# Mutating a helical minibinder against Cas2

The target was Cas2 from Betaproteobacteria, a CRISPR-associated endoribonuclease. The site lay on its β-strands, where hydrophobic and aromatic side chains sit among charged ones.

Target sequence: MRLWVIAYDIANDRRRRALVKLLAQCMERVQESVFEGWLNPMEIREVIRQTKEIIESAEDKVRAYPLALRNEKRCKTLGGQKPARHPQDYWIVG

Starting binder, 82 residues: MPLSERELIELANALMTAARRLKKRASEEEFRETIRRIAEILREEAEENGLGDEVLEKALESVHRNFGPEFAEELRRFLEAR

The binder's first helix lay against the target's Val5, Val34, Glu36 and Trp38, its second ran past Leu67 and Arg70, and both touched Tyr65. Every structure and binding effect here came from evaluating computer models, and none was measured. Each set of mutations was made in the working design, the best binder up to that point, and compared with it.

## E29Q/E30D

In the binder's second helix, Glu29 had no lasting target contact, while Glu30 formed a salt bridge with the target's Arg70. Versus the starting binder, E29Q/E30D was predicted to bind about equally well, and it was not adopted. Neither new residue held a contact. Aspartate, one carbon shorter than glutamate, no longer bridged to Arg70, suggesting that this ion pair contributed little.

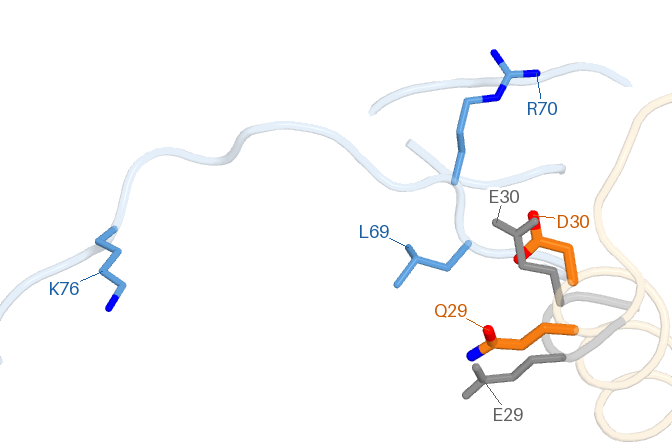
E29Q/E30D near the target's Leu69, Arg70 and Lys76, with old side chains gray, new ones orange and target residues blue. Each close-up shows one of several predicted models, with close polar atoms joined by dashes; the text goes by what most predictions agree on, which may be fewer bonds.

## A14I/E33D

The binder's Ala14, in the first helix, rested against the target's Val34; Glu33, in the second, had no regular partner. With A14I/E33D, the predicted result was an improvement in binding, and this became the working design. Ile14 kept the Val34 contact, and Asp33 grazed the target's Leu69. Isoleucine probably covered the valine more fully than alanine could, although neither mutation was tried alone.

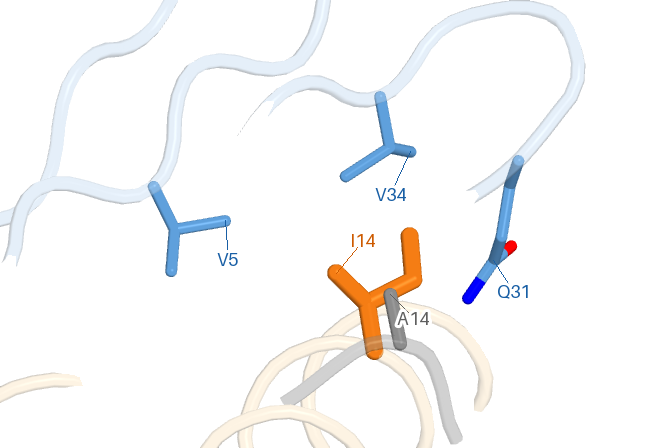
A14I beside the target's Val5, Gln31 and Val34.

## K23W/R37F

The binder's Lys23, in the first helix, made no consistent target contact. Arg37, in the second, hydrogen-bonded to the backbone of the target's Pro66 and lay against Leu67, close to the like-charged Arg2. The K23W/R37F variant was expected to bind more weakly than the working design and was dropped. Trp23 found no partner, Phe37 contacted the target's Leu67 and Pro83, and the binder shifted position. Accommodating a rigid ring may have disturbed the fit, but either mutation could have been responsible.

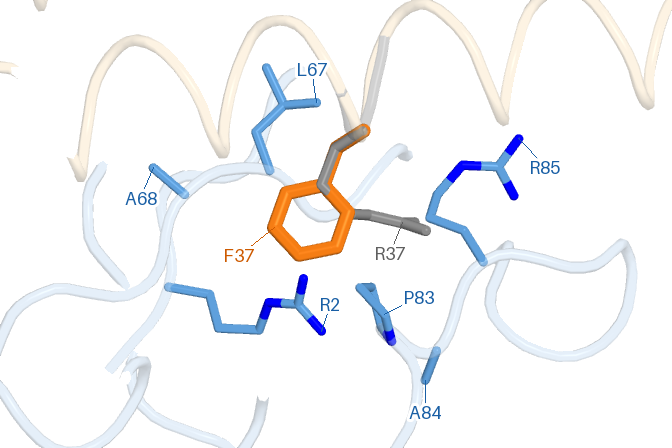
R37F with the target's Arg2, Leu67 and Pro83, the old binder superimposed on the new pose.

## R21K/E45T

The binder's Arg21, in the first helix, lay against the target's Val30 and formed a salt bridge with Glu36. In the second helix, Glu45 paired with the target's Arg63 and hydrogen-bonded to Tyr65. R21K/E45T was predicted to destabilize the complex and was rejected.

Lys21 bridged to the target's Glu28 and Glu36 but left Val30, while Thr45 merely brushed Tyr90. Since position 21 kept its charge pairing, the loss of Glu45's polar bonds was a plausible cause, though lysine's different packing may also have mattered.

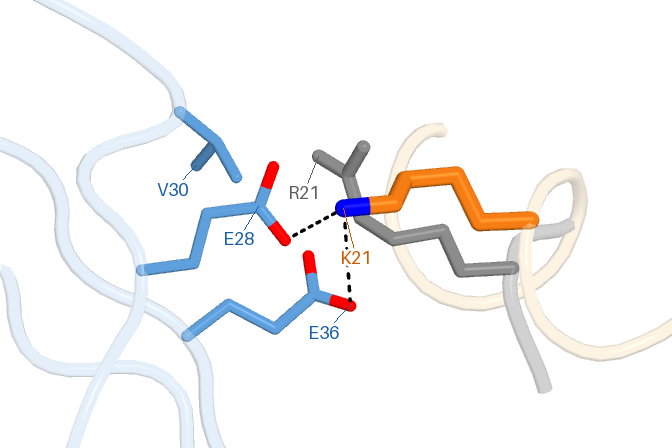
R21K among the target's Glu28, Val30 and Glu36.

## I14F

The binder's Ile14 sat against the target's Val34. Versus the working design, I14F bound far worse in the prediction, so isoleucine stayed. Phe14 touched the target's Ala7 and Gln31 as well as Val34, but elsewhere the binder's Glu45 lost its hydrogen bond to the target's Tyr65. The ring was probably too bulky for this spot, making new contacts at the expense of the wider fit.

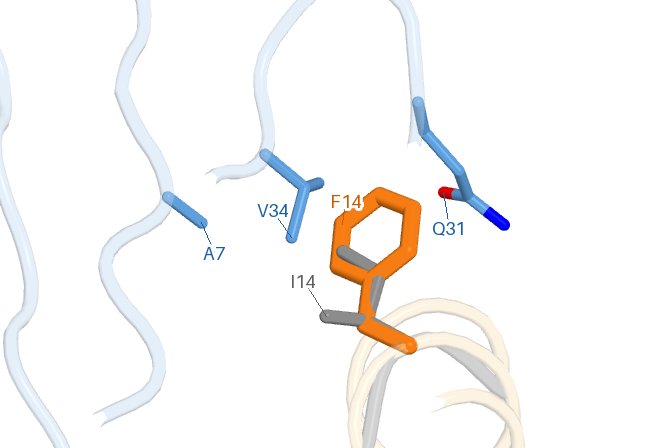
I14F with the target's Ala7, Gln31 and Val34, the old binder superimposed on the new pose.

## R21I/R25M

The binder's Arg21 contacted the target's Val30 and Glu36, while Arg25, a helical turn further on, had no persistent partner. With R21I/R25M, the computed result was a large loss of binding, and the pair was discarded. The variant could not be placed reliably on the target, so its contacts were unknown. Removing the positive charge that faced Glu36 was a reasonable suspect, but only an inference.

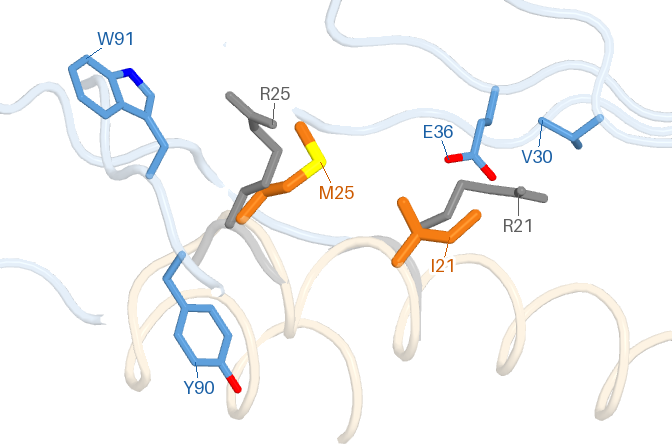
R21I/R25M near the target's Val30, Glu36, Tyr90 and Trp91, the variant superimposed on the earlier design's pose.

## R37M

The binder's Arg37 bonded to the target's Pro66 backbone and rested on Leu67, near Arg2. One would have expected the R37M variant to bind about as tightly as the working design, which was retained. Met37 kept only the Leu67 contact, and the binder's Met1 picked up the target's Gly94. Losing the hydrogen bond may have been offset by relief of the repulsion from Arg2.

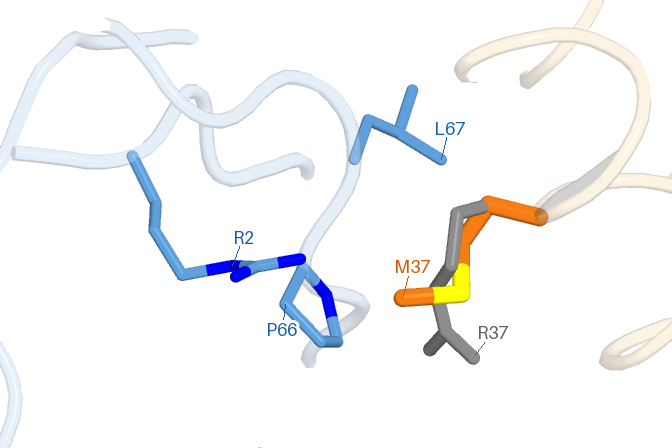
R37M with the target's Arg2, Pro66 and Leu67, the old binder superimposed on the new pose.

## L22Q/A26L

Late in the binder's first helix, Leu22 leaned on the target's Trp38; Ala26, in the following loop, had no steady contact. L22Q/A26L was predicted to stabilize the complex and became the working design.

Gln22 lay against the target's Leu3 and Trp38 and hydrogen-bonded to Glu36 and Trp38. Leu26 reached the target's Trp38 and Ala68. The binder's Ile41 and Glu44 also engaged the target's Tyr90, while binder Thr34 loosened from target Leu67. The mutations may have been complementary, with an amide satisfying polar groups and a new leucine covering the tryptophan ring, but their shares could not be separated.

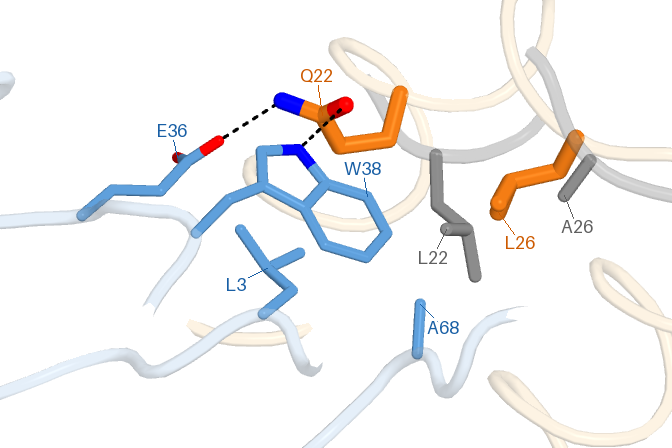
L22Q/A26L with the target's Leu3, Glu36, Trp38 and Ala68.

## L11K/E30K

The binder's Leu11, in the first helix, packed against the target's Tyr65, and Glu30 now only skimmed the target's Leu69, Arg70 and Asn71. Versus the working design, L11K/E30K was predicted to bind far worse, and it was abandoned.

Lys11 still contacted the target's Tyr65, even hydrogen-bonding to it, but came close to Arg63. Lys30 just grazed Leu69, and the binder's Met1, Arg37 and Ile41 lost contacts. Adding positive charge around the target's arginines probably caused repulsion, most evidently at position 11.

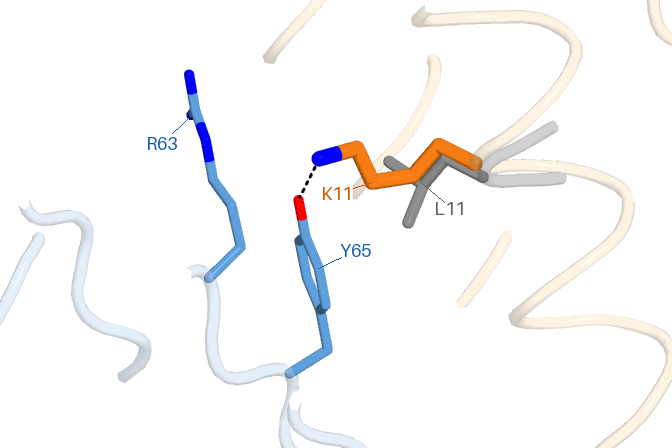
L11K beside the target's Arg63 and Tyr65.

## I38A

The binder's Ile38, in the second helix, made only glancing contact with the target's Leu67. With I38A, the predicted result was essentially no change in binding, so Ile38 remained. Alanine touched Leu67 just as lightly. The binder's Met1 and Thr34 gained packing while Leu15 and Leu26 lost some, changes that may have balanced out.

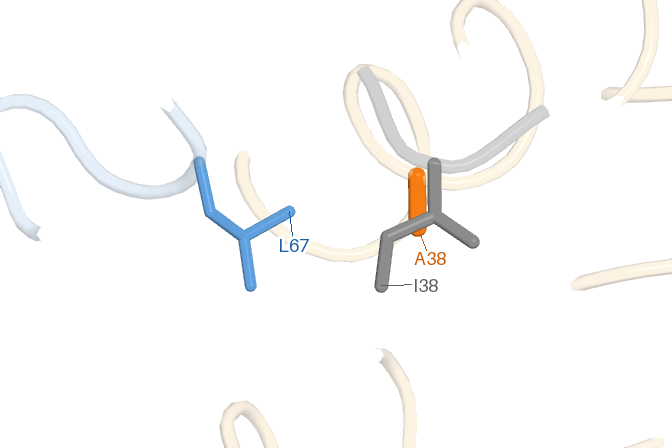
I38A next to the target's Leu67.

## L11V

The binder's Leu11 rested on the ring of the target's Tyr65. The L11V variant was expected to bind about as tightly as the working design and was not carried forward. Val11 preserved the contact, suggesting that a smaller nonpolar side chain was enough to cover this part of the tyrosine.

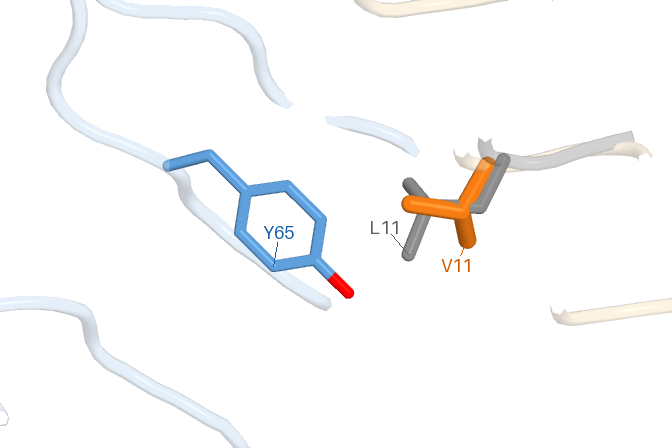
L11V against the target's Tyr65.

## T34V/R37S

In the binder's second helix, Thr34 lightly touched the target's Leu67 and Ala68. Arg37, still near the target's Arg2, bonded to the Pro66 backbone and now formed a salt bridge with Asp89. In the model, T34V/R37S destabilized the complex, and it was set aside.

Val34 packed against the target's Leu67 and Ala68, and Ser37 against Leu67, without arginine's polar bonds. The binder's Glu7, Leu15 and Leu26 lost their respective contacts with the target's Lys61, Leu67 and Ala68. Valine may have displaced neighboring packing, or the Asp89 bridge may have mattered in this design.

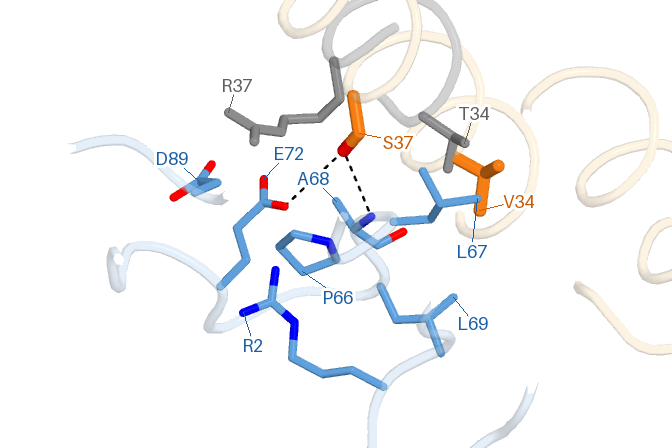
T34V/R37S with the target's Arg2, Pro66, Leu67, Ala68 and Asp89.

## A18V

Midway along the binder's first helix, Ala18 scarcely reached the target's Leu3, Val5, Glu36 and Leu67. Versus the working design, A18V was predicted to bind better, and it was carried forward.

Val18 packed against the target's Leu3, Val5, Val30 and Glu36, so its added methyl groups probably filled a largely hydrophobic gap. The binder's Glu30 and Thr34 regained their contacts with the target's Arg70 and Leu67. The improvement came despite the loss of the target's Lys61, Ala68 and Asp89 as partners for binder Glu7, Leu26 and Arg37.

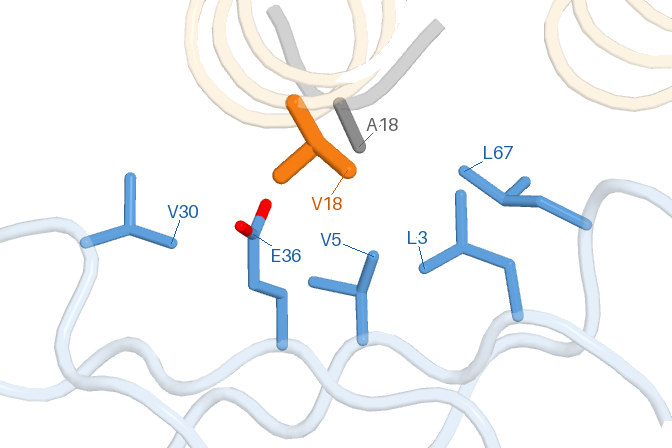
A18V among the target's Leu3, Val5, Val30, Glu36 and Leu67.

## R37S/L60I

The binder's Arg37 again contacted the target's Pro66 and Leu67, near Arg2; Leu60, in the third helix, had no regular target contact. With R37S/L60I, the computed result was no appreciable change in binding, and the working design stood. Ser37 touched Leu67, and Ile60 found no partner. Together with R37M, this suggested that arginine was dispensable here, at least without the Asp89 bridge.

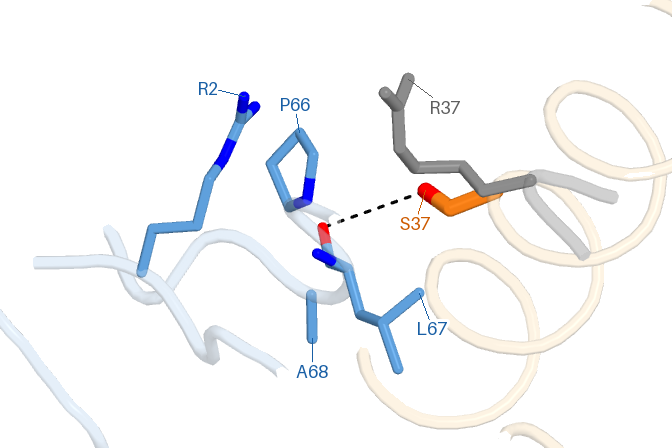
R37S near the target's Arg2, Pro66, Leu67 and Ala68.

## I38A with Val18 present

The binder's Ile38 still only brushed the target's Leu67. One would have expected this I38A variant to bind about as tightly as the working design, and it was not kept. Ala38 made the same faint contact, again suggesting that side-chain size here mattered little to the interface.

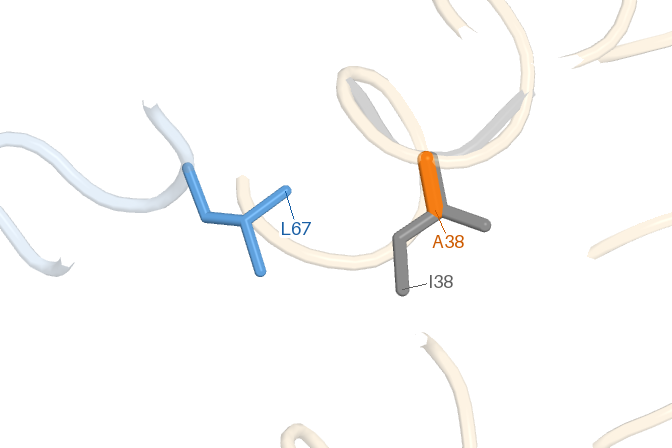
I38A by the target's Leu67, the old binder superimposed on the new pose.

## M1L/R21V

At the binder's N-terminus, Met1 grazed the target's Lys61 and Arg63. Binder Arg21 formed salt bridges with the target's Glu28 and Glu36 and packed against Val30 and Glu36. M1L/R21V was predicted to destabilize the complex severely and was rejected.

Leu1 skimmed the target's Arg63 and Gly94, and Val21 hardly reached Val30 and Glu36. The binder's Val18 also lost the target's Leu3 and Val30. New contacts from binder Gln22, Arg25 and Asp33, including an Arg25 bridge to the target's Glu28, did not compensate. Position 1 was peripheral, so losing Arg21's charge and reach was the likelier cause.

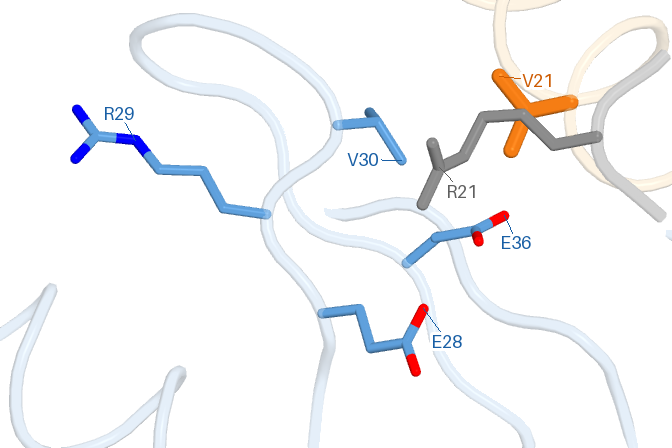
R21V with the target's Glu28, Arg29, Val30 and Glu36.

## The resulting binder

The best design overall carried A14I/A18V/L22Q/A26L/E33D. It was predicted to bind far better than the starting binder, with a confidently modelled interface.

Final sequence: MPLSERELIELANILMTVARRQKKRLSEEEFRDTIRRIAEILREEAEENGLGDEVLEKALESVHRNFGPEFAEELRRFLEAR

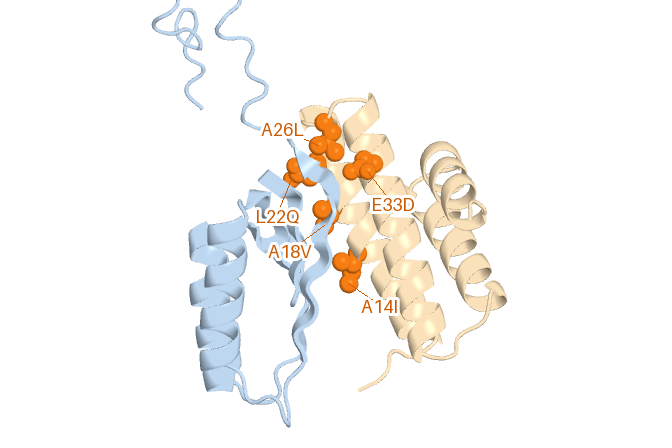
The whole final complex, with the target pale blue, the binder pale orange and side chains that differ from the start as orange spheres.

## What this target wants

The predictions favored a first helix with snugly sized aliphatic residues: Val18 among the target's Leu3, Val5 and Val30, and Ile14 against Val34. The binder's Leu15 covered the target's Val5 and Tyr65, and either leucine or valine served at position 11. Around the target's Trp38, they favored the binder's polar Gln22 and nonpolar Leu26 as a pair.

They also favored keeping the binder's Arg21 opposite the target's Glu28 and Glu36, and its Glu45 by the target's Arg63 and Tyr65, although neither was changed alone. Binder positions 30, 37 and 38 tolerated some substitutions. The modelled results argued against phenylalanine at position 14, branched hydrophobic replacements for Arg21, and added positive charge near the target's arginines.